A protein surface made mostly of β-strands poses an awkward chemical problem. A binder has to satisfy exposed backbone groups while fitting around a mixture of greasy, polar and charged side chains. Here that surface belongs to bacterial desulfoferrodoxin, and the binder is a 64-residue miniprotein. All structures and binding effects are model predictions, and experiments might show something different.

Target: MVKNLQVYKCGVCGNIVEILNVGGGQLVCCGKPMNLLEENTVDAAVEKHIPVAEVKDGEVHVKVGEVEHPMLAEHFIQWVEVITKNGQVLRQNLNAGEKPVAVFKVDGEVDRVREYCNLHGLWSTK

Starting binder: QIFDLSPYVRPGIVRLVELRDEDGEIVGFAVAIGNMVNLTPEQRAEADRRFQEAVAEARRRFGR

Modelled complex:
């Protein structure tokens, strides 16, 4: 059942979709159901994947993770996302070869921070 | 209800997608994000900006 803030990936074309608002239904792409990316469910190094966030002077400073994740062409953090309690969704894309960090200017309280690893899926502070 | 996203997803494109029921009525919103690898700084800024615009538009249309 499709819910707000769920992230889905097409197993055929690799495109990713994030739900902003809907209650229910099923997503299809390329003739097949899209795959739900559940947070924190892949069997991989937690210390490298759960993002770490610090709030400082109206900014949210994110690093991935407590131990720095690789940023190689074949294995890297593709994006970081901040979700606030008042409903903002802020995202920054990252490239291989960069450090796995991002800084966000945020109005309000952080609810959770998420990151997507191209090999190990979706991870969050929750 | 089944939402077919095939028409809306393209590599390198970020766009707001209206989720419509069988009567054509909008029942939700999603952001379709094409496969986004090896972005130039300009492409990254554009993708980030379009994502923020999509979120803002969805919030306006649902009153949030």
């Amino acid at each position: 059942m499709v819910k707000n803030l769920q992230v889905y990936k097409c197993g055929v074309c690799g495109n990713i979709v994030e739900i902003l608002n809907v209650g229910g239904g099923q997503l299809v792409c390329c003739g097949k159901p899209m795959n739900l990316l559940e947070e924190n469910t892949v069997d991989a190094a937690v210390e490298k994947h759960i993002p770490v966030a610090e709030v400082k002077d109206g900014e949210v400073h994110v690093k991935v993770g407590e131990v720095e994740h690789p940023m190689l062409a074949e294995h890297f953090i593709q994006w970081v996302e901040v979700i606030t309690k008042n409903g903002q969704v802020l995202r920054q894309n990252l490239n291989a070869g960069e450090k796995p960090v991002a800084v966000f200017k945020v109005d309000g309280e952080v609810d959770r921070v998420r990151e997507y690893c191209n090999l190990h899926g979706l991870w969050s502070t929750k | 209800q089944i939402f077919d996203l095939s028409p809306y997803v393209r590599p390198g494109i970020v766009r707001l997608v209206e989720l419509r029921d069988e009567d054509g009525e909008i029942v939700g919103f999603a952001v379709a994000i094409g496969n986004m690898v090896n972005l130039t700084p300009e492409q990254r800024a554009e993708a980030d900006r379009r994502f923020q615009e999509a979120v803002a538009e969805a919030r306006r249309r649902f009153g949030r």

The binder's first strand pairs with target Q26 and V28, its third strand runs along target I16 to N21, and its helix lies across target N86 to N93. Substitutions always refer to the binder, and each variant is made from the best design so far and compared with it.

What does F51Y do to the helix, where F51 rests against target V89 and R91?

Prediction: Computed binding stays about the same, so F51 remains. Tyrosine keeps those contacts and hydrogen-bonds to target E18. Elsewhere, contacts form along the third strand and the following loop while the helix loses some, so the changes may cancel.

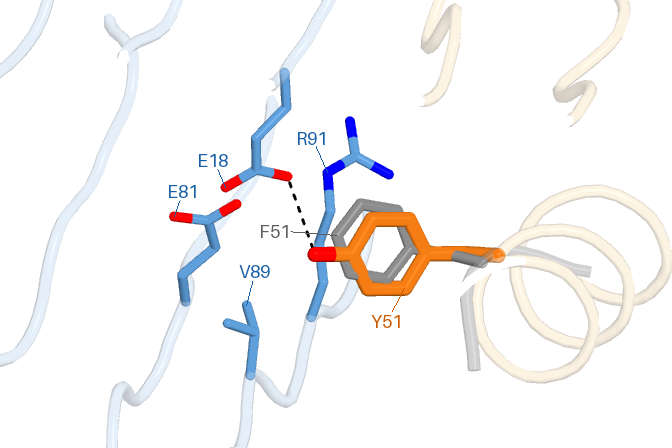
F51Y near target E18, E81, V89 and R91, with the old side chain gray, the new one orange and target residues blue. Dashes in these pictures mark polar contacts in a single prediction; the discussion ignores those that don't recur across predictions.

How does I33M/R44F fare? Binder I33 pairs its backbone with target I16 and leans on that side chain, while R44 touches target N93 and forms a salt bridge with E98.

Prediction: The variant is far less likely to bind, by the model, and has no reliable placement on the target. Phenylalanine cannot make a salt bridge, but the two substitutions cannot be judged separately.

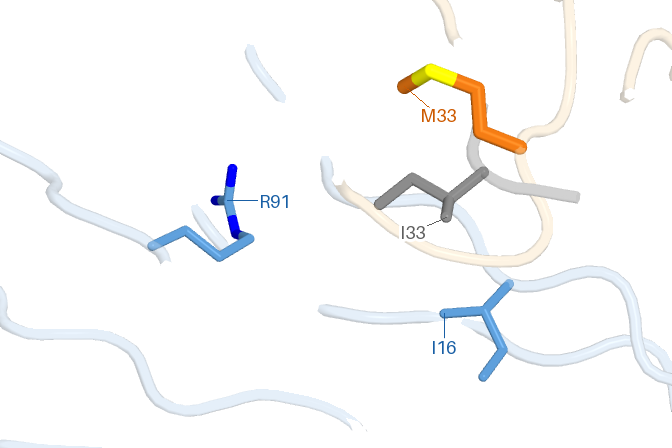
I33M with target I16 and R91.

What about A30N/G34S/F51A? Binder A30 sits against target I19, G34 grazes N15, and F51 covers V89 and R91.

Prediction: Computed binding drops steeply, and the model cannot settle on a complex. Enlarging two small residues while removing an aromatic ring could cause both crowding and a gap, though no single culprit is identifiable.

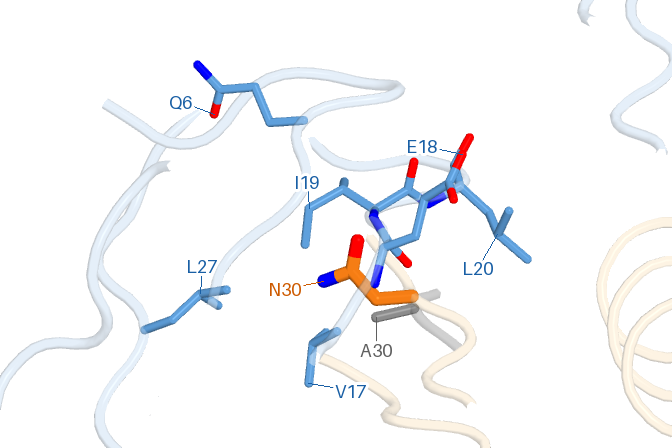
A30N overlaid on the earlier design's pose, with target Q6, V17, E18, I19, L20 and L27.

And A30R alone, replacing the methyl group that meets target I19?

Prediction: This one substitution makes binding much less likely, by the model, leaving no dependable pose. Position 30 lies within the paired strand, where a long, charged side chain probably finds neither room nor a suitable partner.

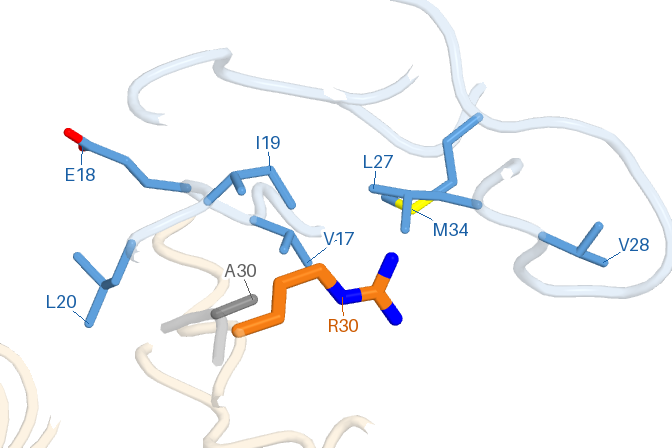
A30R overlaid on the earlier design's pose, with target V17, E18, I19, L20, L27, V28 and M34.

What happens with D48T? In the helix, D48 touches target Q92 and hydrogen-bonds to both the backbone and side chain of N93.

Prediction: Computed binding is essentially unchanged, and D48 stays. Threonine gives up the Q92 contact but keeps the bonds to N93, suggesting that hydrogen bonding matters more here than negative charge.

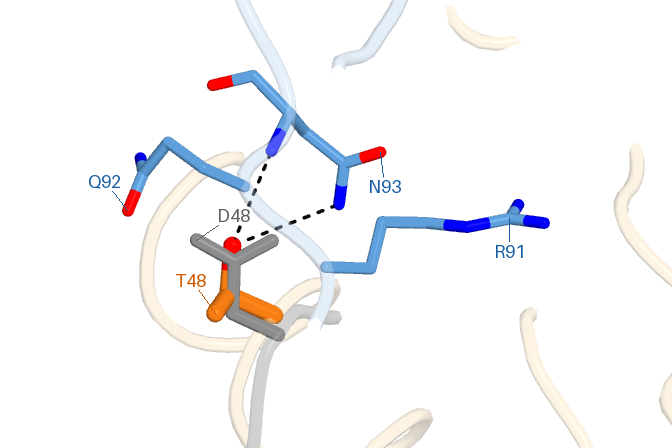
D48T beside target R91, Q92 and N93.

How does R44P compare with the arginine, which touches target N93 and pairs with E98?

Prediction: Computed binding goes down. Proline contacts target N93 and N95, but the salt bridge disappears, and binder L39, V55 and R59 each lose a contact. Proline lacks a backbone NH and may also unsettle the helix.

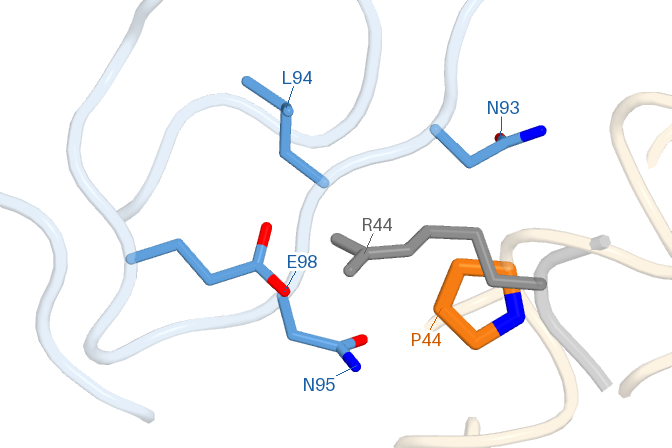
R44P with target N93, L94, N95 and E98.

What if R44D reverses the charge at that same position, next to target N93 and E98?

Prediction: By the model, this variant is less likely to bind. Aspartate still touches N93 and hydrogen-bonds to target N95, but it puts a negative charge near E98. Repulsion in place of attraction is a plausible cause.

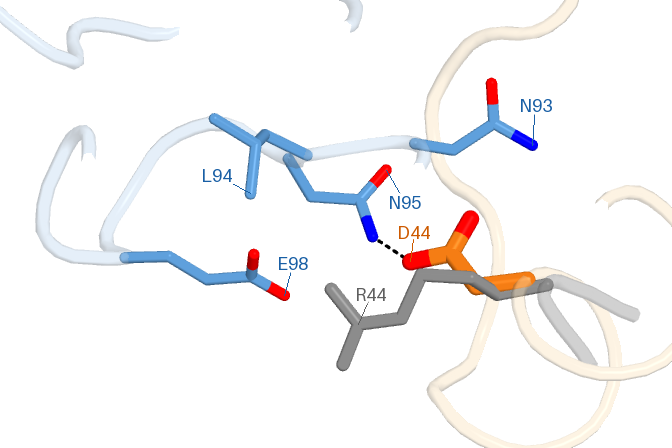
R44D with target N93, L94, N95 and E98.

What comes of D4P in the first strand, where D4 only brushes target V28 and C29?

Prediction: There is a large fall in computed binding, with no trustworthy pose. The aspartate's slight contacts don't explain it. Its neighbors F3 and L5 both make backbone bonds to the target, and a proline between them probably distorts that pairing.

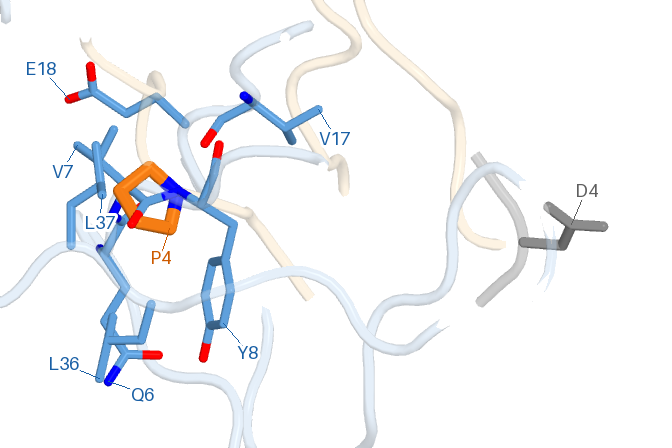
D4P overlaid on the earlier design's pose, with target Q6, V7, Y8, V17, E18, L36 and L37.

What does I33Q change, given that I33 meets target I16 through both backbone and side chain?

Prediction: Computed binding goes up, making this the best design so far. Glutamine keeps the backbone pairing and trades the greasy contact for hydrogen bonds to target R91 and N93. Its amide appears to tie the binder's third strand to the target strand that the helix covers. Nearby, binder V37 gains a contact with target F76, while N35 and L39 each lose one.

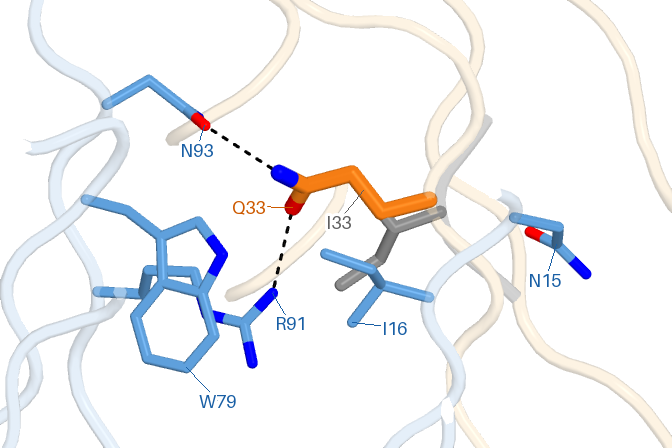
I33Q among target N15, I16, W79, R91 and N93.

With Q33 in place, how does D4E/V31K do? Binder D4 skims target V28 and C29, while V31 pairs its backbone with E18 and nestles against L20.

Prediction: The model finds binding far less likely and offers no convincing complex. D4E is chemically mild, so the suspicion falls on putting lysine against a leucine, but V31K is not tested alone.

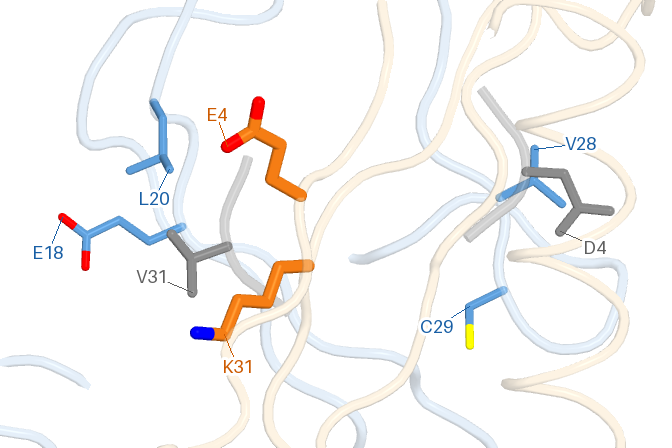
V31K and D4E with target E18, L20, V28 and C29.

What is the effect of F3H/R44A? Binder F3 lies against target V22 and L27 and makes backbone bonds with Q26 and V28. R44 reaches target N93 and E98.

Prediction: Computed binding falls sharply, and the binder's position becomes uncertain. Histidine is a more polar cover for a greasy patch, and alanine lacks arginine's reach and charge. Either or both could be responsible.

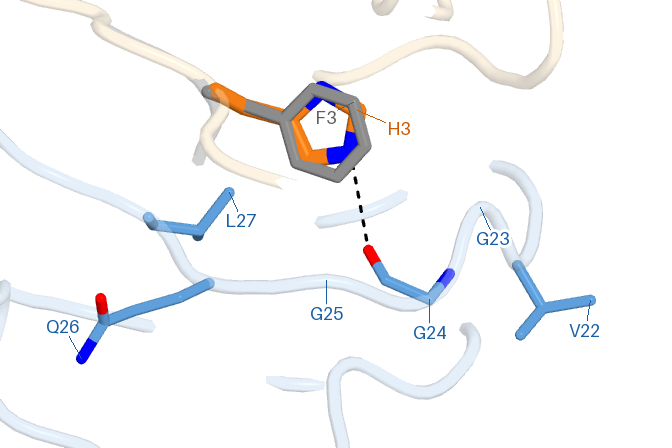
F3H beside target V22, G23, G24, G25, Q26 and L27.

How does A30V work out where alanine meets target I19?

Prediction: Down goes computed binding. Valine still touches I19, but binder F3 loses its contact with target V22. Even a modest hydrophobic enlargement seems to nudge the neighboring structure, which fits a shortage of space at position 30.

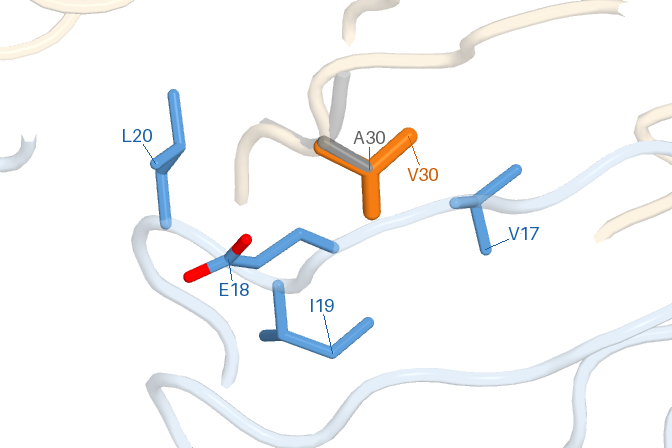
A30V with target V17, E18, I19 and L20.

What follows from I2V/V37E? Binder I2 rests on target V28, and the loop residue V37 on F76.

Prediction: This variant is more likely to bind, by the model, and both substitutions carry forward. V2 keeps the V28 contact, while E37 exchanges F76 for a hydrogen bond to target Q78. That bond may help, though neither substitution is isolated. Binder R44 also gains a hydrogen bond to target N95 and loses its salt bridge, so pairing with E98 appears dispensable.

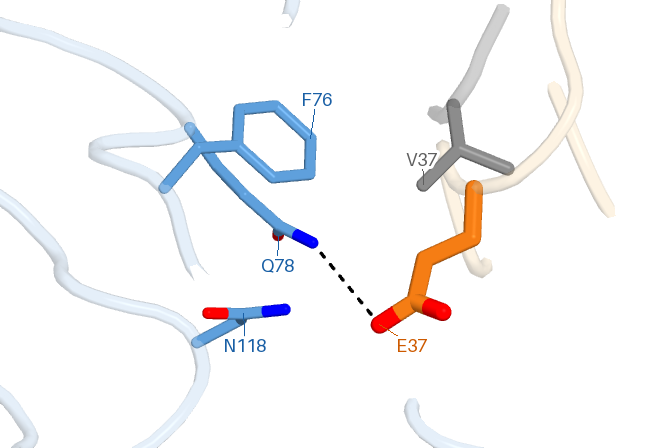
V37E near target F76, Q78 and N118.

What does V9M do in the loop where V9 touches target N15?

Prediction: Computed binding decreases. Methionine keeps N15 and also reaches target V17, C29 and M34, so the contacts don't explain the decline. Fitting a longer, flexible side chain there may cost more than it returns.

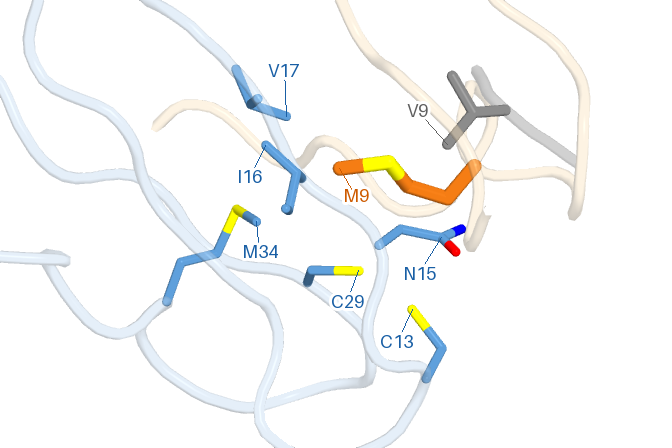
V9M among target C13, N15, I16, V17, C29 and M34.

How does the third strand respond to F29Y/A30V? Binder F29 makes backbone bonds with target L20 and N21, and A30 adjoins I19.

Prediction: Binding becomes less likely, by the model. Y29 keeps its bonds and adds side-chain contact with N21, and V30 touches target V17 as well as I19. Binder F3 again loses target V22, as it did with A30V alone, making valine the likelier cause.

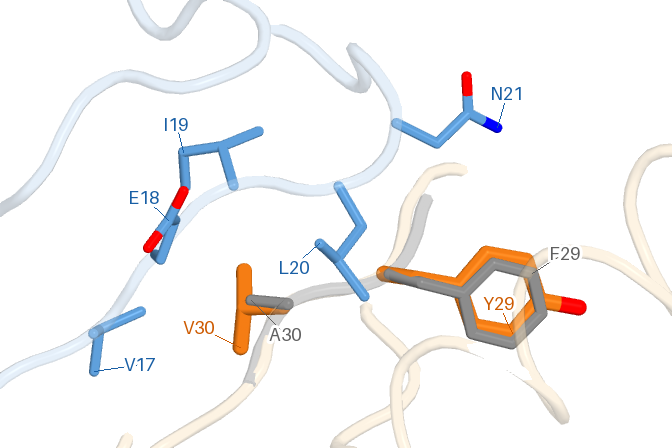
F29Y and A30V with target V17, E18, I19, L20 and N21.

What about S6P/V9M/A30V? Binder S6 hydrogen-bonds to the backbone of target C30, V9 touches N15, and A30 meets I19.

Prediction: The loss in computed binding is large, and no reliable pose emerges. V9M and A30V are each unfavorable alone, and proline removes the serine's ability to donate a hydrogen bond. These costs may accumulate, though the share of S6P is unknown.

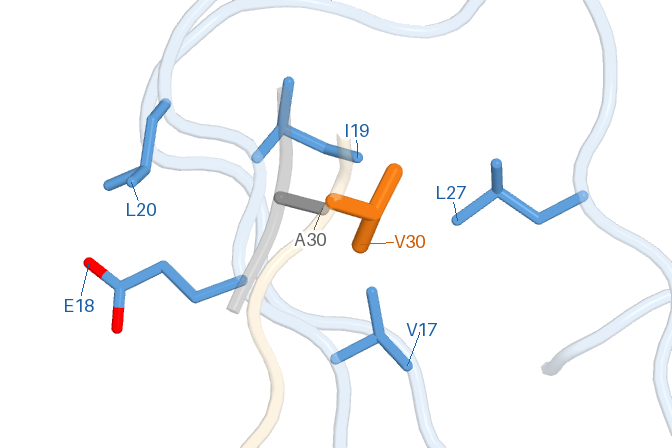
A30V overlaid on the earlier design's pose, with target V17, E18, I19, L20 and L27.

Where does L5I/F29Y/F62L lead? Binder L5 fits against target V17, L27 and M34 and pairs its backbone with V28. F29 pairs with target L20 and N21, and F62 touches N21 from the helix.

Prediction: Computed binding rises, and all three substitutions are kept. Each new residue retains its predecessor's contacts, and binder Q33 adds a bond from its backbone to target N15. A subtly better fit is plausible, but the contacts don't show which substitution provides it.

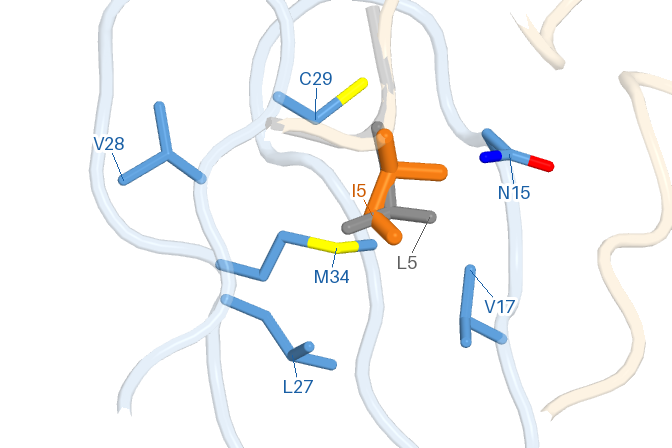
L5I among target N15, V17, L27, V28, C29 and M34.

That variant is the best overall, carrying I2V/L5I/F29Y/I33Q/V37E/F62L. It is predicted to bind far better than the start, and the model is confident in its interface, although the bond from E37 to target Q78 no longer appears.

Final binder: QVFDISPYVRPGIVRLVELRDEDGEIVGYAVAQGNMENLTPEQRAEADRRFQEAVAEARRRLGR

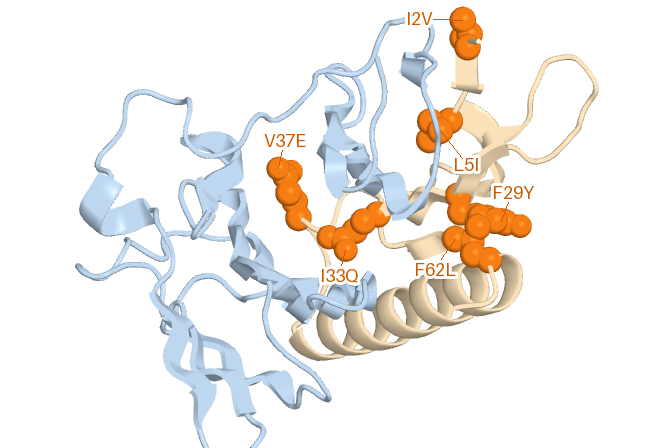
The final complex, with the target pale blue, the binder pale orange and side chains that differ from the start as orange spheres.

For this target, the predictions favor backbone pairing along two stretches: binder positions 1, 3 and 5 with target Q26 and V28, and positions 29, 31 and 33 with target N15 to N21. Hydrophobic side chains accompany that pairing, with phenylalanine at 3 over target V22 and L27, isoleucine at 5 against V17, L27 and M34, and valine at 31 beside L20. Position 30 does best as alanine, and position 9 prefers valine to methionine.

Around target R91 to N95, the model favors hydrogen-bonding side chains: glutamine at binder position 33, arginine at 44, and aspartate or threonine at 48. Farther along the helix, phenylalanine or tyrosine suits position 51 over target V89 and R91, while V55 rests on target L20 and V89.

The predictions argue against proline at binder position 4 or 44, extra bulk at 30, and a negative charge at 44 near target E98. Combined variants also suggest, less firmly, keeping positions 3 and 31 nonpolar.